The target is an acyl carrier protein from Streptomyces.

Target sequence: MTTEAGPSHAEAARQIAGIFREVLGARTDPETGSEFLAIGGDSLTAARAVSLISTRFGVRVTVRDLFRSKTADALAAVVRARTAG

Starting minibinder sequence: SSEEALAEIARYVRQALPDPELARRFVALVARTGRPELLARVARELRERAGGDRERLLRVLRRAVAKLFAESDLSDEDYQEMIALIES

Predicted starting complex, target first:
């Protein structure tokens, strides 16, 4: 039952981690439990990340959402909740 | 104290932002949003991590803004102003 509109939680978290890798300029995806600020994130890269995430998932995601979620895994839950509503 | 932490933050901000008007505006925003413990943590991070390299200092300031935004009631507009000042 995964052929409909949205990605699974695990897939959303992996996609968000990939976006974190991209904005941080890292060679490999961070783990989905890695905290964005702890792996080199800052307010500039956060703005780029939430823009890409909002576009990828078709929902509004803010830098406050990212900073309070801290990780791709936690942010995936936020993103999925907003796509379901 | 809050005043001591803020004064220390201001010294680093003036090193990162050479225009004194922009530095003053940034420090005013920090003062409005910071609680004493948050300001002390920001000041300590600047002291420990900034070195003398302006680019490193700017990176530490960007992280400080993120922490202020996450841990205080800083408005989205105030956050965007702080980012704009750092990017100026």

All structures and binding effects described here are computed predictions, not measurements.

## Variant 1

With the binder swaps F69W/S72Q, predicted binding is weaker than for the starting design. They enlarge an aromatic ring in helix 4 and lengthen a polar side chain in the following loop. Neither design can be placed reliably on the target, so contacts cannot explain the difference.

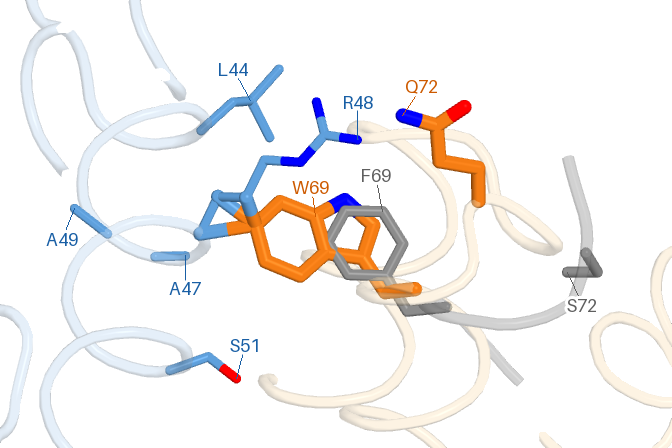
F69W/S72Q, with the old binder laid onto the new pose, showing old side chains in gray, new ones in orange, and target Leu44, Ala47, Arg48, Ala49 and Ser51 in blue. Each close-up shows one of several predicted models, with close polar atoms joined by dashes; the description keeps to bonds found in a majority of the models.

## Variant 2

A66I/L74K/Y79E, also made from the starting design, is disfavored by the calculation. It adds branched bulk to helix 4 and puts charges in place of a loop leucine and a helix 5 tyrosine. The binder's placement remains uncertain.

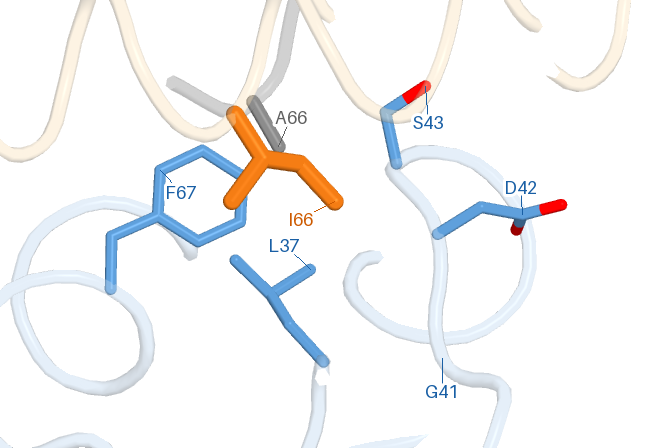
A66I with target Leu37, Gly41, Asp42, Ser43 and Phe67.

## Variant 3

R62Y/F69S/I83P weakens predicted binding. Helix 4 gains a ring at one position and loses one at another, while helix 5 receives a proline. Proline may disrupt that helix, but there is no dependable interface to interpret.

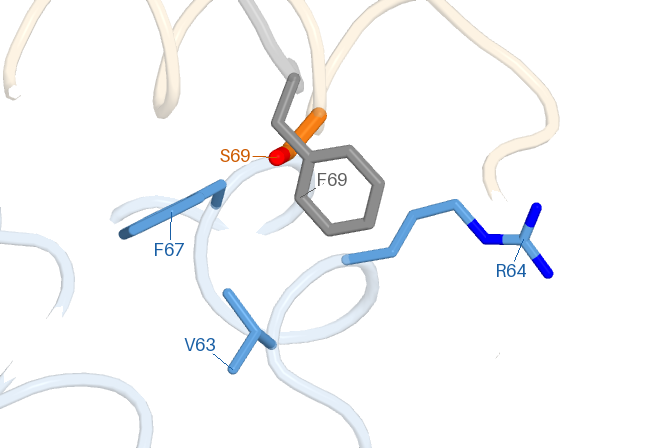
F69S with target Val63, Arg64 and Phe67.

## Variant 4

A70M/S75D/Y79Q is disfavored relative to the start. The swaps lengthen a nonpolar side chain in helix 4, add negative charge to the loop and replace a helix 5 ring with an amide. No clear binding arrangement emerges.

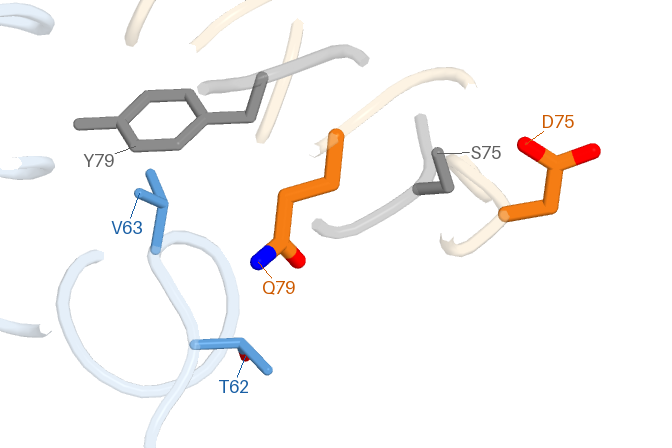
S75D/Y79Q with target Thr62 and Val63, the old binder overlaid on the new pose.

## Variant 5

For A70E/S72L, predicted binding is weaker. Helix 4 gains a carboxylate and the loop a hydrophobic side chain, but neither can be assigned a partner on the target.

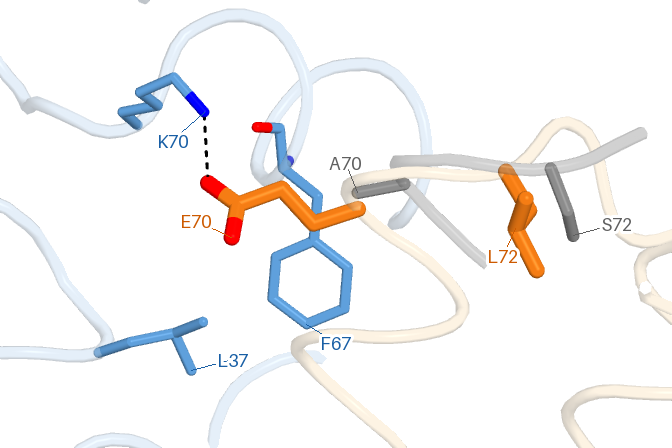
A70E/S72L with target Leu37, Phe67 and Lys70.

## Variant 6

R62T/S75Y/Y79Q is disfavored by the calculation. It removes a positive charge from helix 4, adds a ring to the loop and takes one from helix 5. The modelled complex is too uncertain to supply a reason.

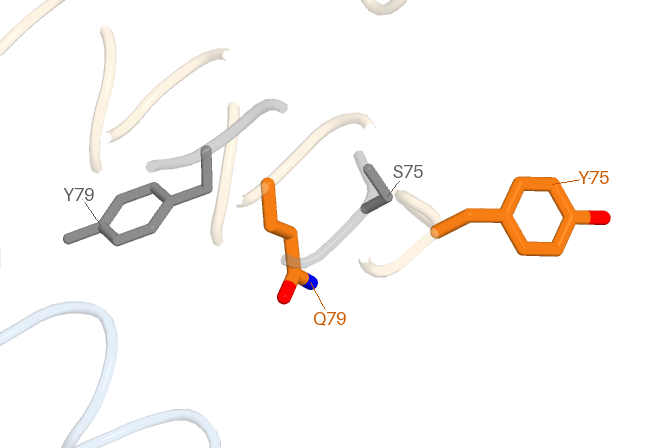
S75Y/Y79Q, with the old binder overlaid on the new pose and no target residue near enough to draw.

## Variant 7

F69E/E87L gives weaker predicted binding than the start. A hydrophobic position in helix 4 becomes acidic, and the reverse happens near the end of helix 5. How the binder meets the target is still unresolved.

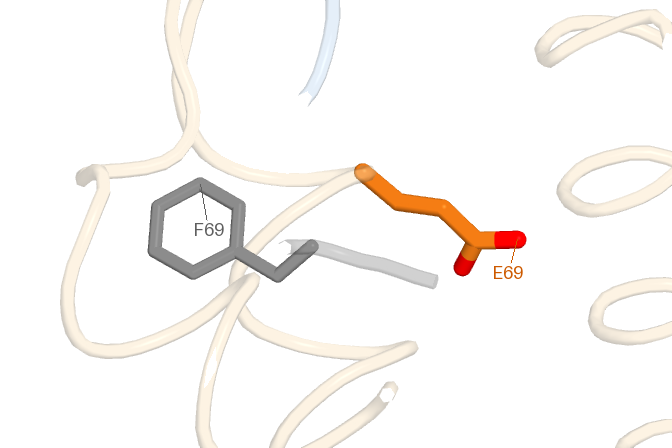
F69E, with the old binder overlaid on the new pose and no target residue within drawing range.

## Variant 8

R62I/F69D, which makes helix 4 less positive at both positions, is disfavored and yields no trustworthy contacts. Every variant replacing binder Phe69 has so far fared worse, suggesting that its ring is useful, although other swaps always accompany the change.

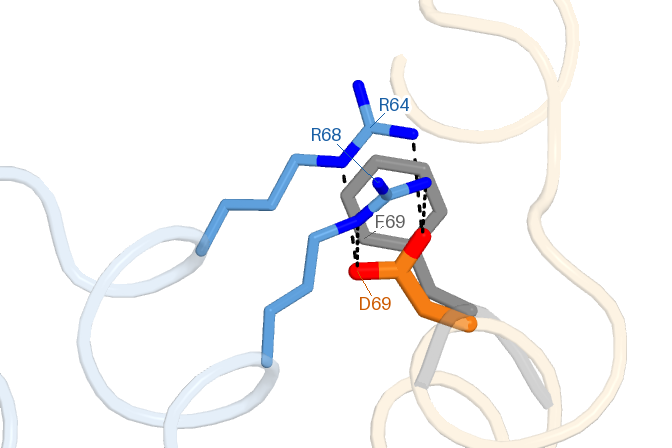
F69D with target Arg64 and Arg68, the old binder overlaid on the new pose.

## Variant 9

With D76E/Y79I, predicted binding is stronger, and both helix 5 swaps are carried forward in the best design so far. The binder now takes a defined position. Its Glu76 rests against target Thr62 and hydrogen-bonds to the backbone of target Val63, while its Ile79 lies against target Val63 and Arg64.

Glutamate reaches one methylene farther than aspartate, which may bring the target backbone within range. Isoleucine offers a nonpolar surface suited to valine and to arginine's aliphatic stem. The earlier contacts are unknown, and neither swap can be credited alone.

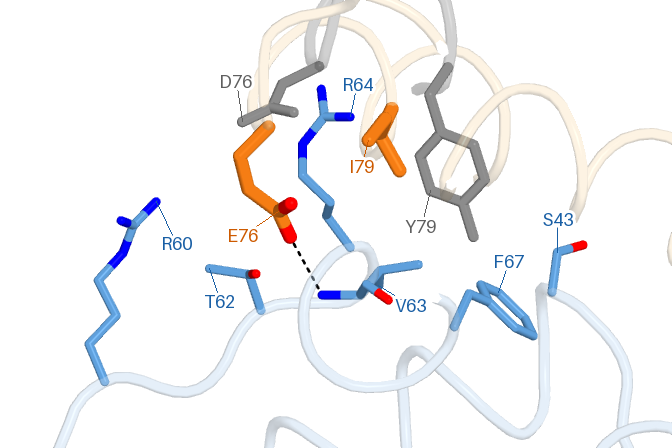
D76E/Y79I with target Ser43, Arg60, Thr62, Val63, Arg64 and Phe67.

## Variant 10

D73Q/I83N is disfavored against variant 9. Before the swaps, Asp73 in the binder's loop only grazes target Arg64, whereas Ile83 in helix 5 sits against target Ser43, Ala47 and Val63. Afterward the binder has no reliable placement. A polar amide probably suits that largely nonpolar patch poorly, though the lost loop charge may also matter.

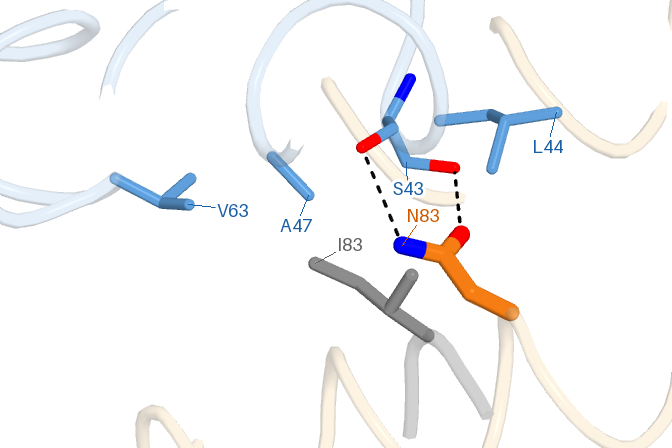
I83N with target Ser43, Leu44, Ala47 and Val63.

## Variant 11

R62K/R63L, in helix 4, weakens predicted binding. In the best design so far, binder Arg62 lies against target Asp42 and uses its backbone to hydrogen-bond to target Ser43. Binder Arg63 brushes target Gly40, Gly41 and Asp42. The new contacts are uncertain, but removing both guanidinium groups and reducing positive charge plausibly makes a poorer match for this acidic target loop.

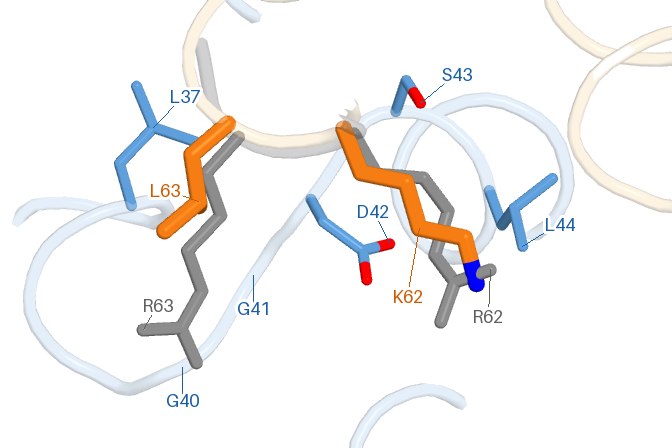
R62K/R63L with target Leu37, Gly40, Gly41, Asp42, Ser43 and Leu44.

## Variant 12

For V65T/E71Q/I83M, predicted binding is much weaker. In binder helix 4, Val65 had only a glancing contact with target Ser43, and Glu71 had no consistent partner. Binder Ile83 was the most engaged of the three, and flexible methionine may fit less well against target Ser43, Ala47 and Val63. Effects on the binder's own fold are also possible, and the ill-defined new complex cannot distinguish these explanations.

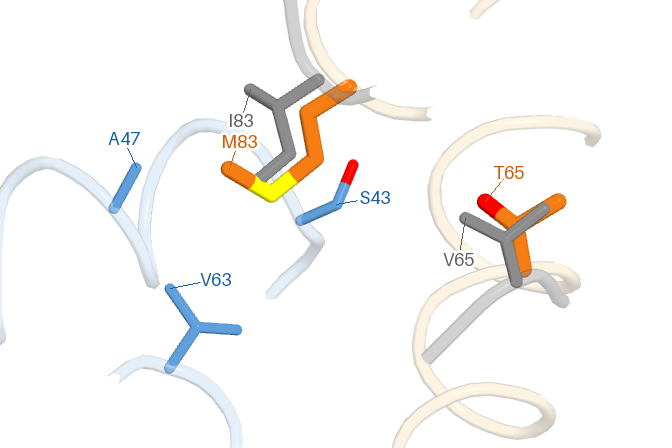
V65T/I83M with target Ser43, Ala47 and Val63.

## Variant 13

R62M/V65F/F69L is strongly disfavored by the calculation, and the binder loses its defined position. Its Phe69 had nestled against target Ser43, Val63 and Phe67, where leucine may be a poor substitute for a flat ring. The other helix 4 swaps remove a positive charge beside target Asp42 and add bulk near target Ser43, so any of the three could contribute.

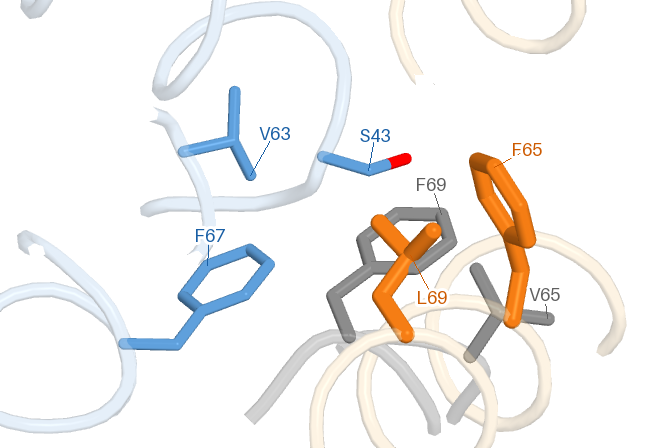
V65F/F69L with target Ser43, Val63 and Phe67.

## Variant 14

A70E/I79F/Q80Y makes predicted binding much stronger, and this variant replaces variant 9 as the best design so far. In helix 4, binder Ala70 had touched target Phe67 and hydrogen-bonded through its backbone to target Arg68. Glu70 instead forms a salt bridge with target Lys70.

In helix 5, binder Ile79 had met target Val63 and Arg64, whereas Phe79 covers target Ser43, Val63 and Phe67. Binder Gln80 had scarcely reached target Ala47 and Val63, and Tyr80 now packs against both. The rings probably fill out this nonpolar surface while the glutamate pairs with a charge at its edge.

Unchanged binder residues adjust too. Arg62 gains a backbone-to-backbone hydrogen bond with target Ser43, Val65 settles against that serine, and Ala66 meets target Asp42. Binder Ser72 gives up its backbone hydrogen bond to target Arg64, and binder Ile83 leaves target Val63. No single swap is isolated, and A70E also appeared in disfavored variant 5, so its value may depend on context.

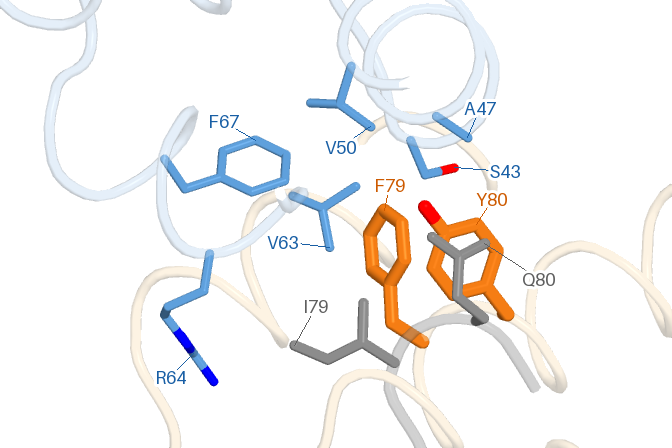
I79F/Q80Y with target Ser43, Ala47, Val50, Val63, Arg64 and Phe67.

## Variant 15

A66D/E76D is strongly disfavored against variant 14 and leaves the binding arrangement unresolved. Binder Ala66 had fitted against target Asp42, Ser43 and Phe67, where an aspartate likely brings crowding and charge repulsion. Binder Glu76 had hydrogen-bonded to target Thr62 and the backbone of target Arg64. Aspartate keeps the charge but may fall short of these partners.

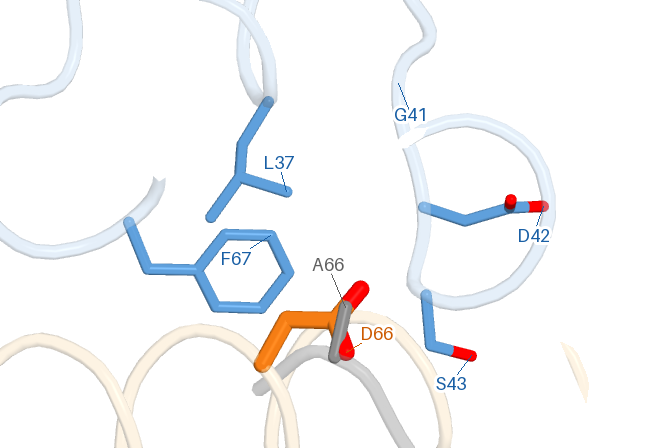
A66D with target Leu37, Gly41, Asp42, Ser43 and Phe67.

## Variant 16

With E76D/Y80R, predicted binding is much weaker. The acid near target Thr62 is again shortened, and a charged side chain replaces the ring lying on target Ala47 and Val63. No new contacts can be trusted, but lost hydrogen bonds and poorer nonpolar packing are both plausible causes.

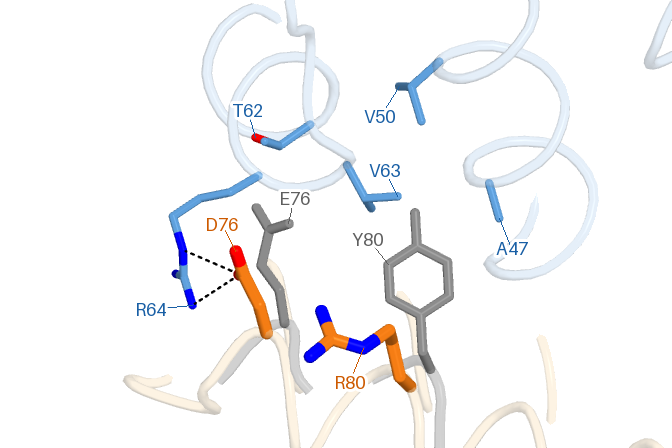
E76D/Y80R with target Ala47, Val50, Thr62, Val63 and Arg64.

## Variant 17

F69M/S72T/Y80F is strongly disfavored, although the binder keeps a defined position. Its Met69 touches target Val63, Arg64 and Phe67 as Phe69 did, but its backbone no longer hydrogen-bonds to Arg64. In the binder's loop, Ser72 had skimmed target Arg64, and Thr72 skims target Arg68. Binder Phe80 retains target Ala47 but loses Val63.

Elsewhere, binder Ala66 gains contact with target Leu37, and binder Ile83 parts from target Leu44. Several small losses may add up, though the contacts do not fully explain so large an effect.

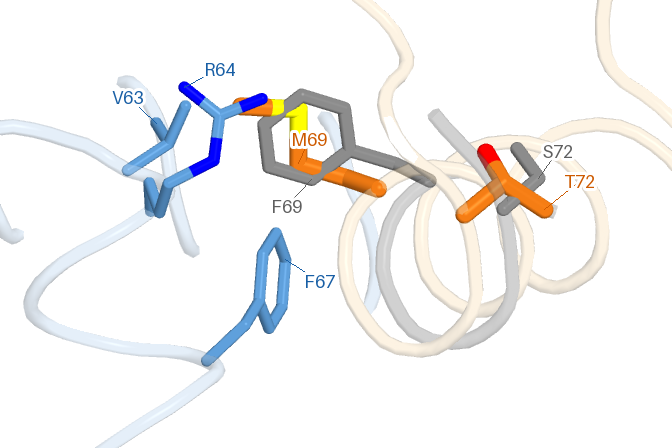
F69M/S72T with target Val63, Arg64 and Phe67.

## What the target wants

The best design overall is variant 14, which carries A70E/D76E/Y79F/Q80Y relative to the start. Its predicted binding is much stronger than the starting design's, and its interface is modelled with confidence.

Final sequence: SSEEALAEIARYVRQALPDPELARRFVALVARTGRPELLARVARELRERAGGDRERLLRVLRRAVAKLFEESDLSEEDFYEMIALIES

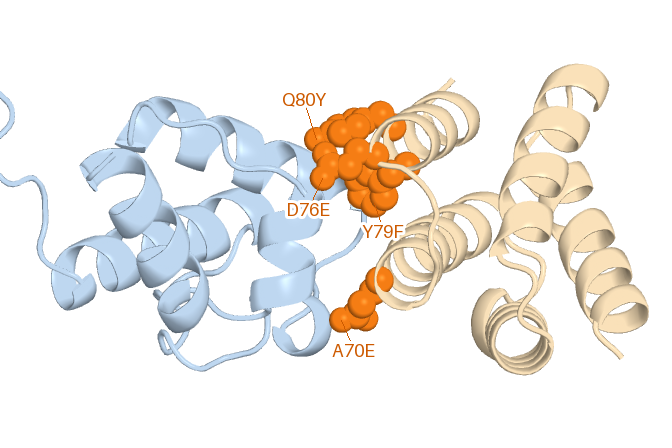
The whole final complex, with the target in pale blue, the binder in pale orange and side chains that differ from the start as orange spheres.

The predictions favor an aromatic center built from binder helices 4 and 5: Phe69 and Phe79 against target Val63 and Phe67, and Tyr80 against target Ala47 and Val63. Beside it they favor aliphatic binder side chains, with Val65 on target Ser43, small Ala66 beside target Asp42, and branched Ile83 on target Ser43 and Leu44.

Around this center, the favored binder uses long charged side chains. Its Glu76 reaches target Thr62 and the Arg64 backbone, and its Glu70 pairs with target Lys70. Its Arg62 lies against target Asp42 and Leu44, while its Arg63 hydrogen-bonds to the backbone of target Leu37 and Gly41.

The calculation disfavors binders that replace Phe69, Tyr80, Ile83 or the two arginines, shorten Glu76, or put bulk or negative charge at position 66. Because every variant combines swaps, these preferences at individual positions remain inferences.